# Substitutions in a nanobody against an alphaproteobacterial N-acetyltransferase

The site on this N-acetyltransferase family protein from Alphaproteobacteria mixes charged, polar and nonpolar groups across a strand, loops and helices. A binder must fit this uneven surface while compensating the polar groups it strips of water.

Target: MTFQIRDATPSDAAAILPIFNQAVLETTAVWSDQPSDLASREEWIHTRVSKNLPVLVCEAEGAILGYAALSDFRPLDGYRSTKENSVFVDITQHRRGIGRALMTVLLQRARQIEAHAVVAAIDSTNAASISLHGSFGFAEVGRLPQVGQKFGSWLDLIYMQKLL

Starting nanobody: QVQLAETGGGLVQPGGARTLSCAASESISSINFMGWYRQAPGKPRELVAEITIDGGKDYGDSLKGRFTISRDNAANTVNLQMNNLAPEDTALYYCNAAILKNGVFDEYWGQGTQVTVSS

Co-folded model of the target and the binder:
């Protein structure tokens, strides 16, 4: 199996959108009840690219199977060396190593833009994401019980962090 | 092209232990991921254990504590120690490697080694 990890362009928004909306509608990976639209995904890419923040896609056999990005952790200037990561994989493509491929390249890019810390915000029940981040040297640094809600349930947020 | 060769399979009594070994044709210090998967008859292939180039480890559900993956750079092998084996651990165990080069991940698989836990 061969995966290609490359920078996204706005034309990748059409392939990213269903992956994002699957996460919105079917999982607790995104704490919103409202699916996104194409224009919002295009703008999401534009905003990050304009700030020299990586947006990566995983491509195999002509299809986009997942994507990952870095964002600023918080808006105040003192946080400028801390980034937040996100990784999304098409639910039908789980357990094919796509998440680890995206994380490998995303962390290389984090070093290239001189990030000092990378933070992930993860639903406490998402054992796969917690395990993935742990395998890349992230450690749990905080837990916020019942700060979100979805599907009629309260959700706990875990922060995991890697210092580069 | 990476070639992977598994050894250490065979018949084991319940409660027993076994170590599987995977030798690689390239230096394991240059391989981003190496690990073990298993497949029982009629079931999908599943992750058993994986070790990254930086030494990070991941395990399949309920296997952490019983199974331990390790890297032996001198022998150029990745090893899987399996303890307290039970009949549900009967499977064909495959070595896997993944290498990142120029933004491309390539996966390689061994032929597999059978582990059978008898009653």
């Amino acid at each position: 199996m061969t995966f290609q990890i490359r920078d996204a362009t706005p034309s990748d928004a059409a392939a990213i959108l269903p992956i994002f909306n699957q996460a919105v509608l079917e999982t607790t990976a995104v704490w919103s009840d409202q699916p996104s639209d194409l224009a919002s995904r295009e703008e999401w890419i534009h905003t990050r690219v304009s700030k020299n923040l990586p947006v990566l896609v995983c491509e195999a056999e002509g299809a986009i199977l997942g994507y990952a990005a870095l964002s600023d952790f918080r808006p105040l200037d003192g946080y400028r060396s801390t980034k937040e990561n996100s990784v999304f994989v098409d639910i039908t493509q789980h357990r094919r190593g796509i998440g680890r491929a995206l994380m490998t390249v995303l962390l290389q890019r984090a070093r290239q833009i001189e990030a000092h810390a990378v933070v992930a915000a993860i639903d406490s029940t998402n054992a796969a994401s917690i395990s993935l981040h742990g395998s890349f040297g992230f450690a749990e640094v905080g837990r916020l019980p019942q700060v979100g809600q979805k599907f009629g349930s309260w959700l706990d947020l875990i922060y995991m962090q890697k210092l580069l | 092209q990476v070639q992977l060769a598994e050894t250490g399979g065979g018949l084991v009594q319940p409660g027993g232990a076994r170590t599987l070994s995977c030798a690689a044709s390239e230096s394991i210090s240059s391989i981003n991921f190496m690990g073990w998967y298993r497949q029982a008859p009629g079931k999908p292939r599943e992750l058993v254990a994986e070790i990254t180039i930086d030494g990070g480890k991941d395990y399949g559900d309920s296997l952490k504590g019983r199974f331990t993956i390790s890297r032996d750079n001198a022998a150029n092998t990745v090893n899987l120690q399996m303890n307290n084996l039970a009949p549900e651990d009967t499977a064909l165990y495959y070595c896997n490697a993944a290498i990142l080069k120029n933004g491309v991940f390539d996966e390689y698989w061994g032929q597999g080694t059978q582990v059978t836990v008898s009653s």

All structures and changes in binding come from computation, not experiment. Numbering is sequential along each chain rather than by an antibody scheme, and residues belong to the nanobody unless marked as the target's. The baseline is the best design so far.

## S29→L + N32→D + G103→L + V104→I

This candidate is a poorer predicted binder than the starting design, which remains the baseline. It adds nonpolar bulk to the binding loops CDR1 and CDR3, and a negative charge to CDR1. Neither design can be placed reliably on the target, so contacts cannot explain the difference.

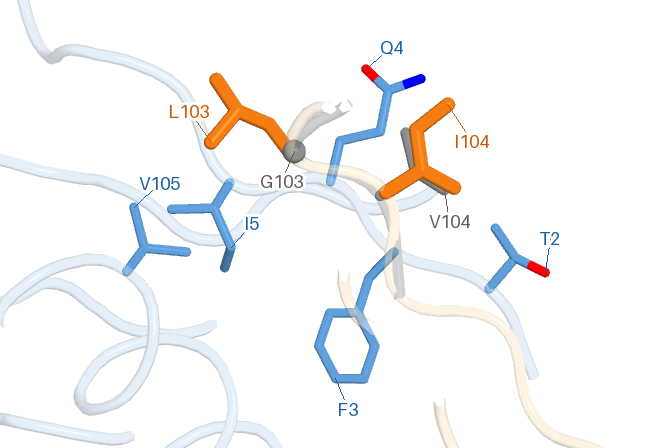
G103→L and V104→I are shown with target T2, F3, Q4 and I5, with old side chains gray, new ones orange and target residues blue. Throughout, dashed lines are the polar contacts of just the one model drawn; some don't hold up in repeat predictions, and the text doesn't count them.

## V104→I + F105→Y + D106→R + E107→D

These CDR3 substitutions are predicted to boost binding greatly, and they enter the baseline. A well-defined pose emerges where there was none: Y105 and D107 form backbone-to-backbone hydrogen bonds with target F3 and M1, respectively, while I104 rests against target Q4 and R106 against target T2. The pattern resembles the pairing of adjacent strands.

Y105 also contacts target F3 and A101 and hydrogen-bonds to target R100. Its new hydroxyl may help anchor the loop, although no single substitution can be credited.

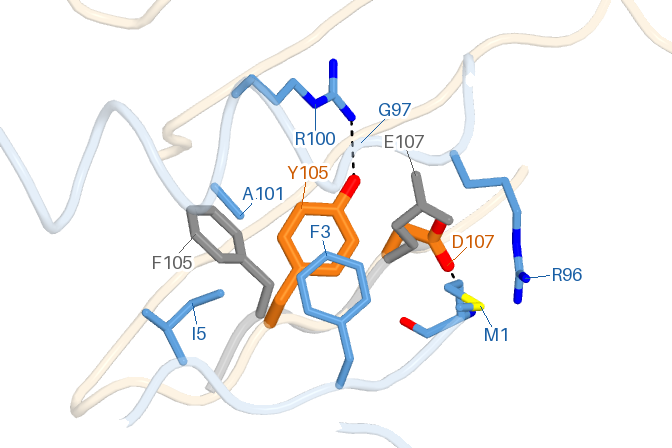
F105→Y and E107→D appear with target M1, F3, R100 and A101.

## K57→T + D58→I

The CDR2 pair outperforms the baseline in silico and is carried forward. Position 57 only grazes target S135 before and after. Position 58 trades a hydrogen bond to target S131 for packing against target S131 and S135, suggesting that a nonpolar side chain covers this helix more economically than a carboxylate, which is costly to dehydrate.

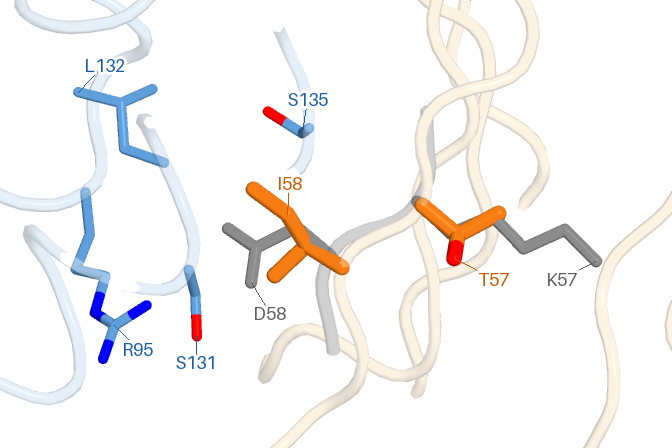
D58→I and K57→T appear with target S131, L132 and S135.

## F33→M + T52→Y + G103→T + Y105→S

This combination is expected to hurt binding severely. No reliable pose remains. In the baseline, F33 of CDR1 lies against target R100 and F136, T52 of CDR2 skims target S135, and G103 shares a backbone hydrogen bond with target I5. Losing the rings at 33 and 105 plausibly removes packing, while the larger residues at 52 and 103 may crowd their surroundings.

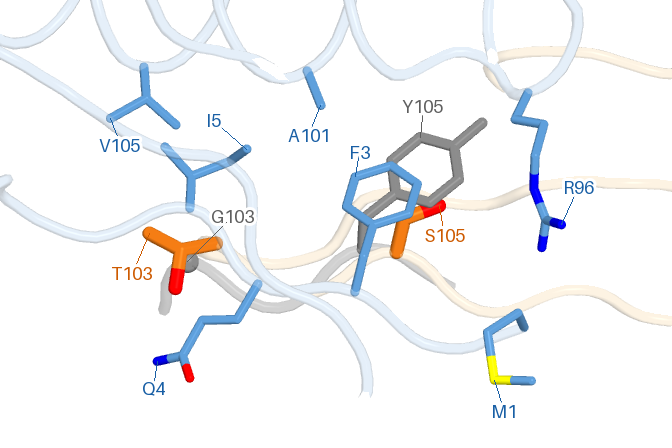
Y105→S and G103→T are drawn with target F3, I5 and A101.

## F33→E + E50→V + G103→I + R106→M

The set is computed to be strongly unfavorable, and its placement is uncertain. Valine cannot keep the salt bridge between E50 of CDR2 and target R100. Glutamate at 33 supplies an acid elsewhere, but probably substitutes poorly for a ring lying against target F136.

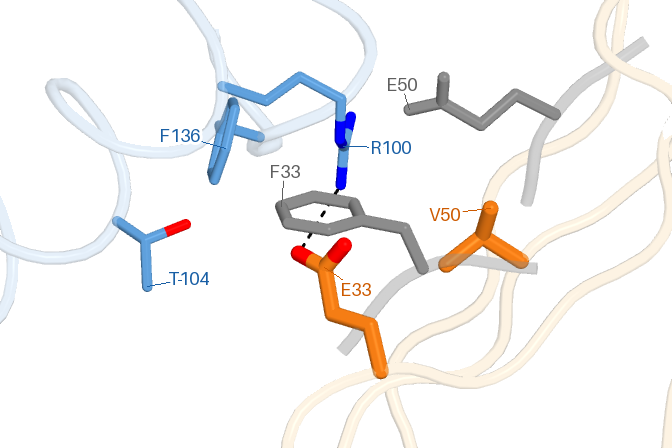
F33→E and E50→V are shown beside target R100, T104 and F136.

## I58→N + R106→H

This pair yields a much poorer predicted binder, with no dependable pose. Asparagine puts a polar amide where I58 meets target S131 and S135, and histidine shortens the side chain that lies along target T2. Either change could be responsible.

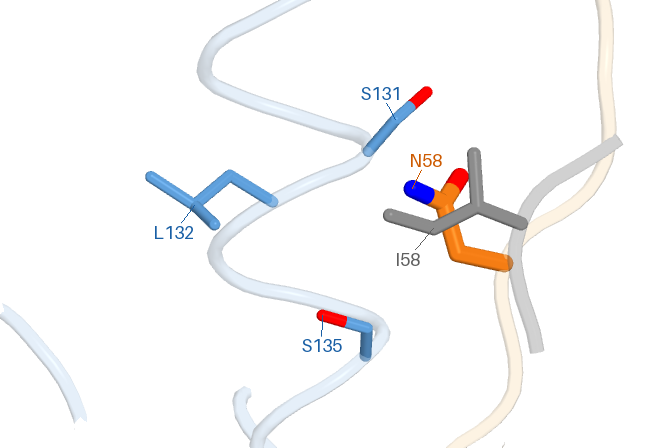
I58→N appears with target S131, L132 and S135.

## G103→M + Y105→E

Together these substitutions are predicted to diminish binding sharply. The candidate cannot be positioned with confidence, and both affected residues pair with the target strand in the baseline. Glutamate might attract target R100, but it lacks the ring that presumably underlies the packing of Y105 against target F3 and A101.

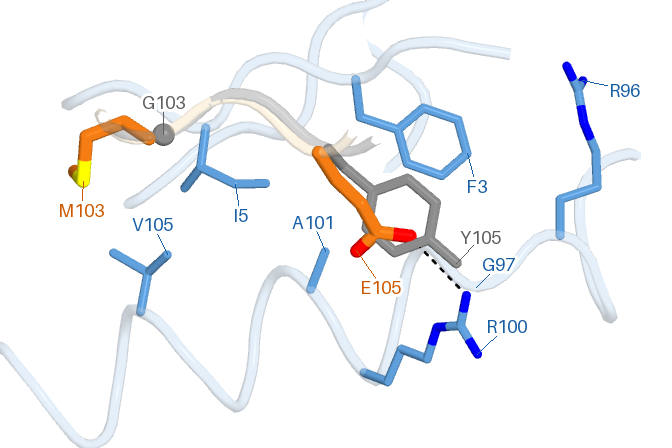
Y105→E and G103→M are drawn with target F3, I5, R100 and A101.

## T52→N + L100→I

This candidate is a better predicted binder and becomes the baseline. Where T52 hardly reaches target S135, N52 hydrogen-bonds to its backbone, a role well suited to an amide. In CDR3, I100 keeps the contacts of leucine with target A101 and T104 but gives up target V105. The new bond may account for the gain, though its effect is not separated from the altered branching at 100.

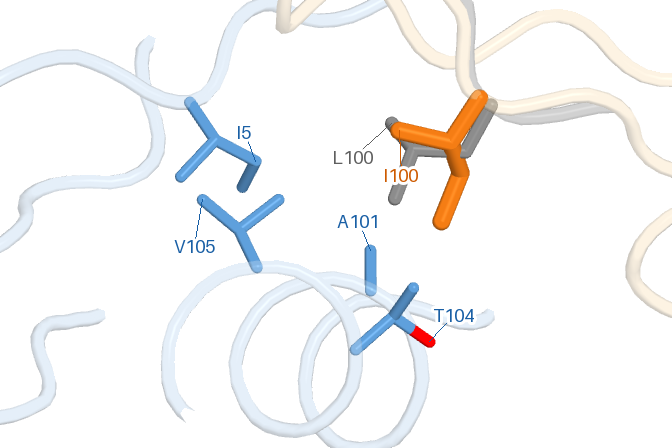
L100→I is shown with target A101, T104 and V105.

## F33→Q + I58→S

The pair underperforms in silico by a wide margin. The pose shifts, and Q33 only brushes target R100, T104 and F136. I58 packs against target S131, L132 and S135 in the current baseline, whereas S58 scarcely reaches target G134 and S135.

E50 also loses its packing with target R100, and I100 with target A101. New contacts, including a hydrogen bond from N96 to target R100, apparently cannot replace the nonpolar coverage of the helices.

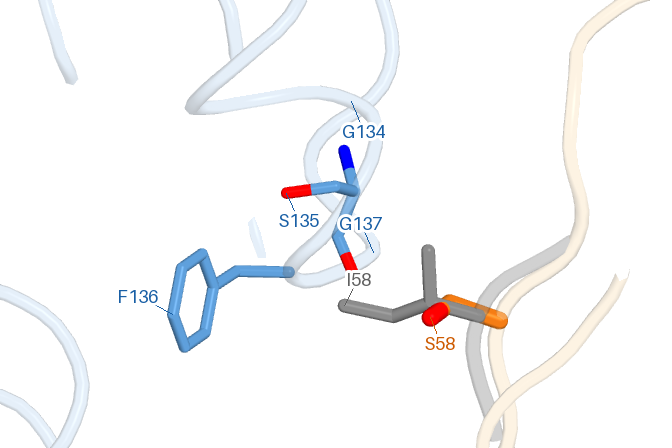
I58→S appears with target G134, S135 and F136, with the old binder superimposed on the new pose.

## I100→S + Y105→M

These substitutions are computed to be highly unfavorable. No trustworthy pose is found. Serine is probably too small and polar to cover target A101 and T104, while methionine offers neither the flat ring nor the hydroxyl of tyrosine.

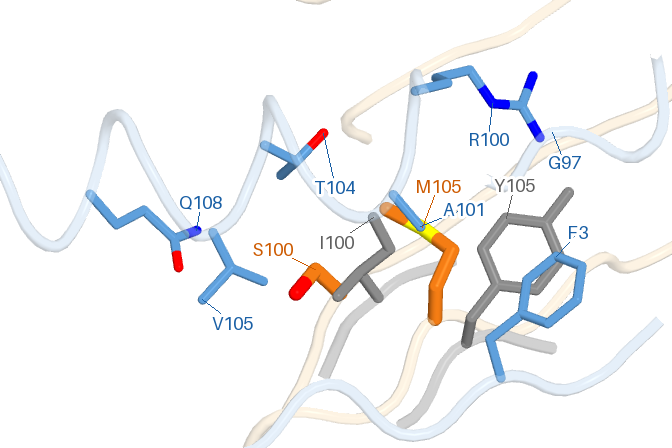
Y105→M and I100→S are shown with target F3, R100, A101 and T104.

## F33→Q + D107→I

This pair is expected to hurt binding substantially. Q33 exchanges packing against target R100 and F136 for a hydrogen bond to target T104. I107 keeps the backbone pairing with target M1 but loses the additional hydrogen bond made by aspartate.

Elsewhere, I100 moves off target A101 and T104 onto target V105, N32 meets target T104, and D54 gains a salt bridge with target K162. The new polar contacts seem a poor trade for those lost.

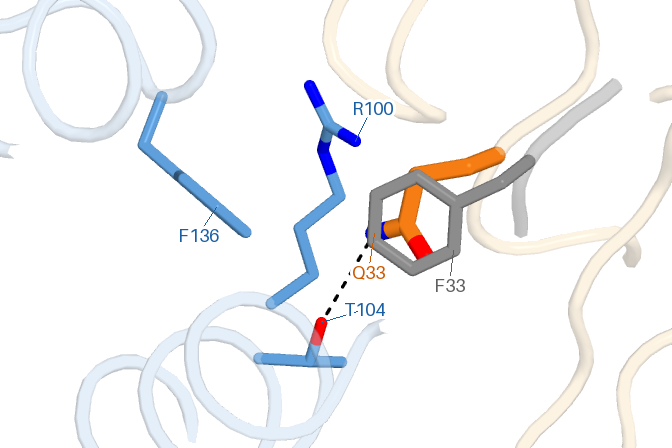
F33→Q is drawn with target R100, T104 and F136.

## I58→V + A98→R + G103→N + D107→E

The result is a far poorer predicted binder. In CDR3, A98 only just touches target R100, and arginine there brings like charges together, probably causing repulsion. The shorter V58 retains only marginal contact with target S131 and S135.

N103 and E107 preserve the backbone pairing, but the additional bond to target M1 disappears. Y105 also loses its hydrogen bond to target R100, and I104 its contact with target Q4.

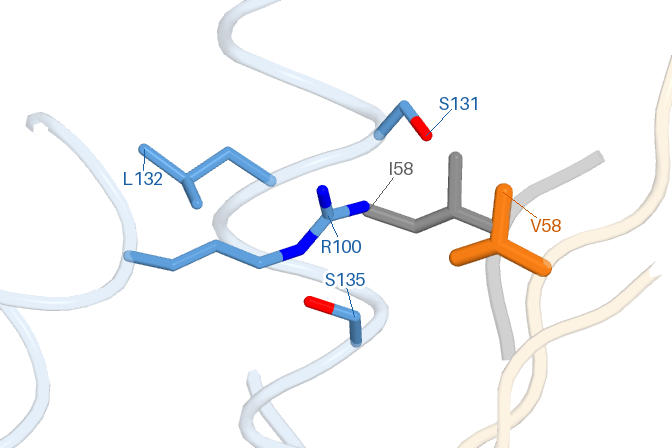
I58→V appears beside target S131, L132 and S135.

## E50→L + G103→P + Y105→F + R106→N

This set is predicted to diminish binding greatly and leaves the pose unresolved. Leucine removes the charge, and phenylalanine the hydroxyl, available to engage target R100. Proline lacks a backbone NH and restricts the loop, which could disrupt pairing with target I5.

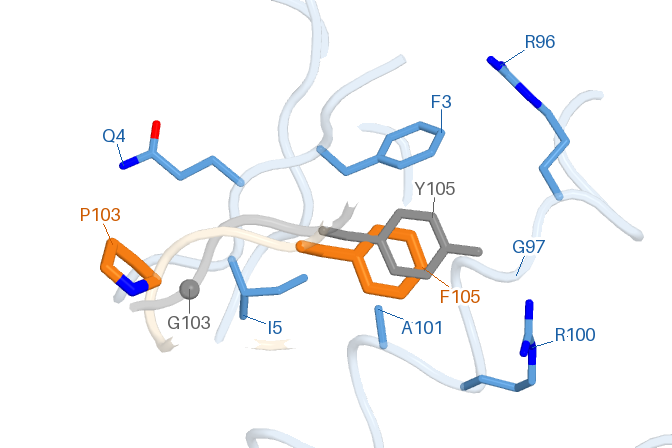
Y105→F and G103→P are shown with target F3, I5 and R100.

## F33→L + I58→R

In silico, this candidate underperforms heavily, with no credible placement. Leucine remains nonpolar but may fit target R100 and F136 less well than a flat ring. Arginine introduces a long, charged side chain where isoleucine fits against target S131, L132 and S135.

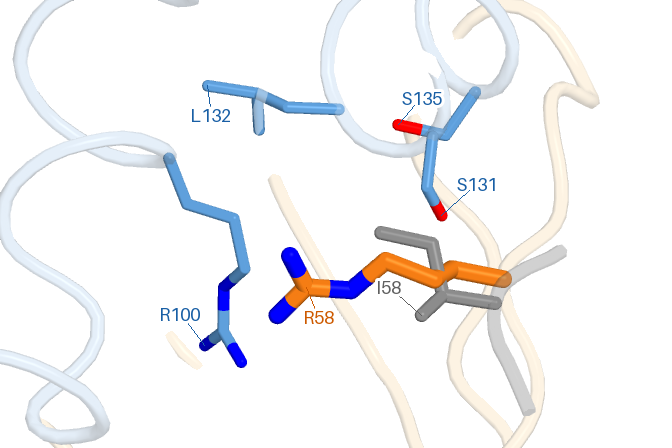
I58→R is drawn with target R100, S131, L132 and S135.

## A98→L + I104→L

The pair is computed to be very unfavorable. The pose is again undetermined, so the cause is unclear. Leucine at 98 may crowd target R100, a size problem that arginine could share, while leucine at 104 changes the shape presented to target Q4.

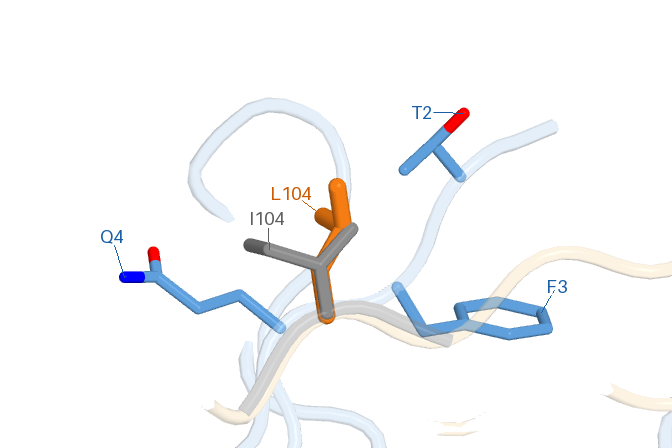
I104→L appears with target T2, F3 and Q4.

## The resulting design and what the target favors

The best design carries T52→N + K57→T + D58→I + L100→I + V104→I + F105→Y + D106→R + E107→D. It is a far better predicted binder than the start, with a confidently modelled interface.

Final nanobody: QVQLAETGGGLVQPGGARTLSCAASESISSINFMGWYRQAPGKPRELVAEINIDGGTIYGDSLKGRFTISRDNAANTVNLQMNNLAPEDTALYYCNAAIIKNGIYRDYWGQGTQVTVSS

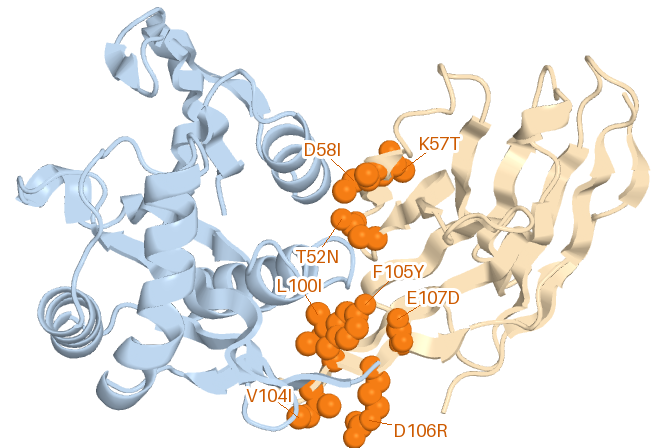
The whole complex shows the target in pale blue and the nanobody in pale orange, with side chains that differ from the start as orange spheres.

The predictions favor a CDR3 that runs along target M1 to I5, with G103, Y105 and D107 supplying backbone hydrogen bonds and I104 and R106 packing between them. Around target R100, they favor an aromatic ring at 33, an acid at 50, tyrosine at 105 and a small residue at 98. Isoleucines at 58 and 100 cover the helices, and asparagine at 52 reaches the backbone of target S135.

They disfavor removing the rings at 33 and 105, placing bulk or positive charge at 98, and using small or polar residues at 58 or 100. Every candidate that replaces G103 also underperforms in silico. Because all substitutions are made in combination, these preferences for individual positions remain inferences.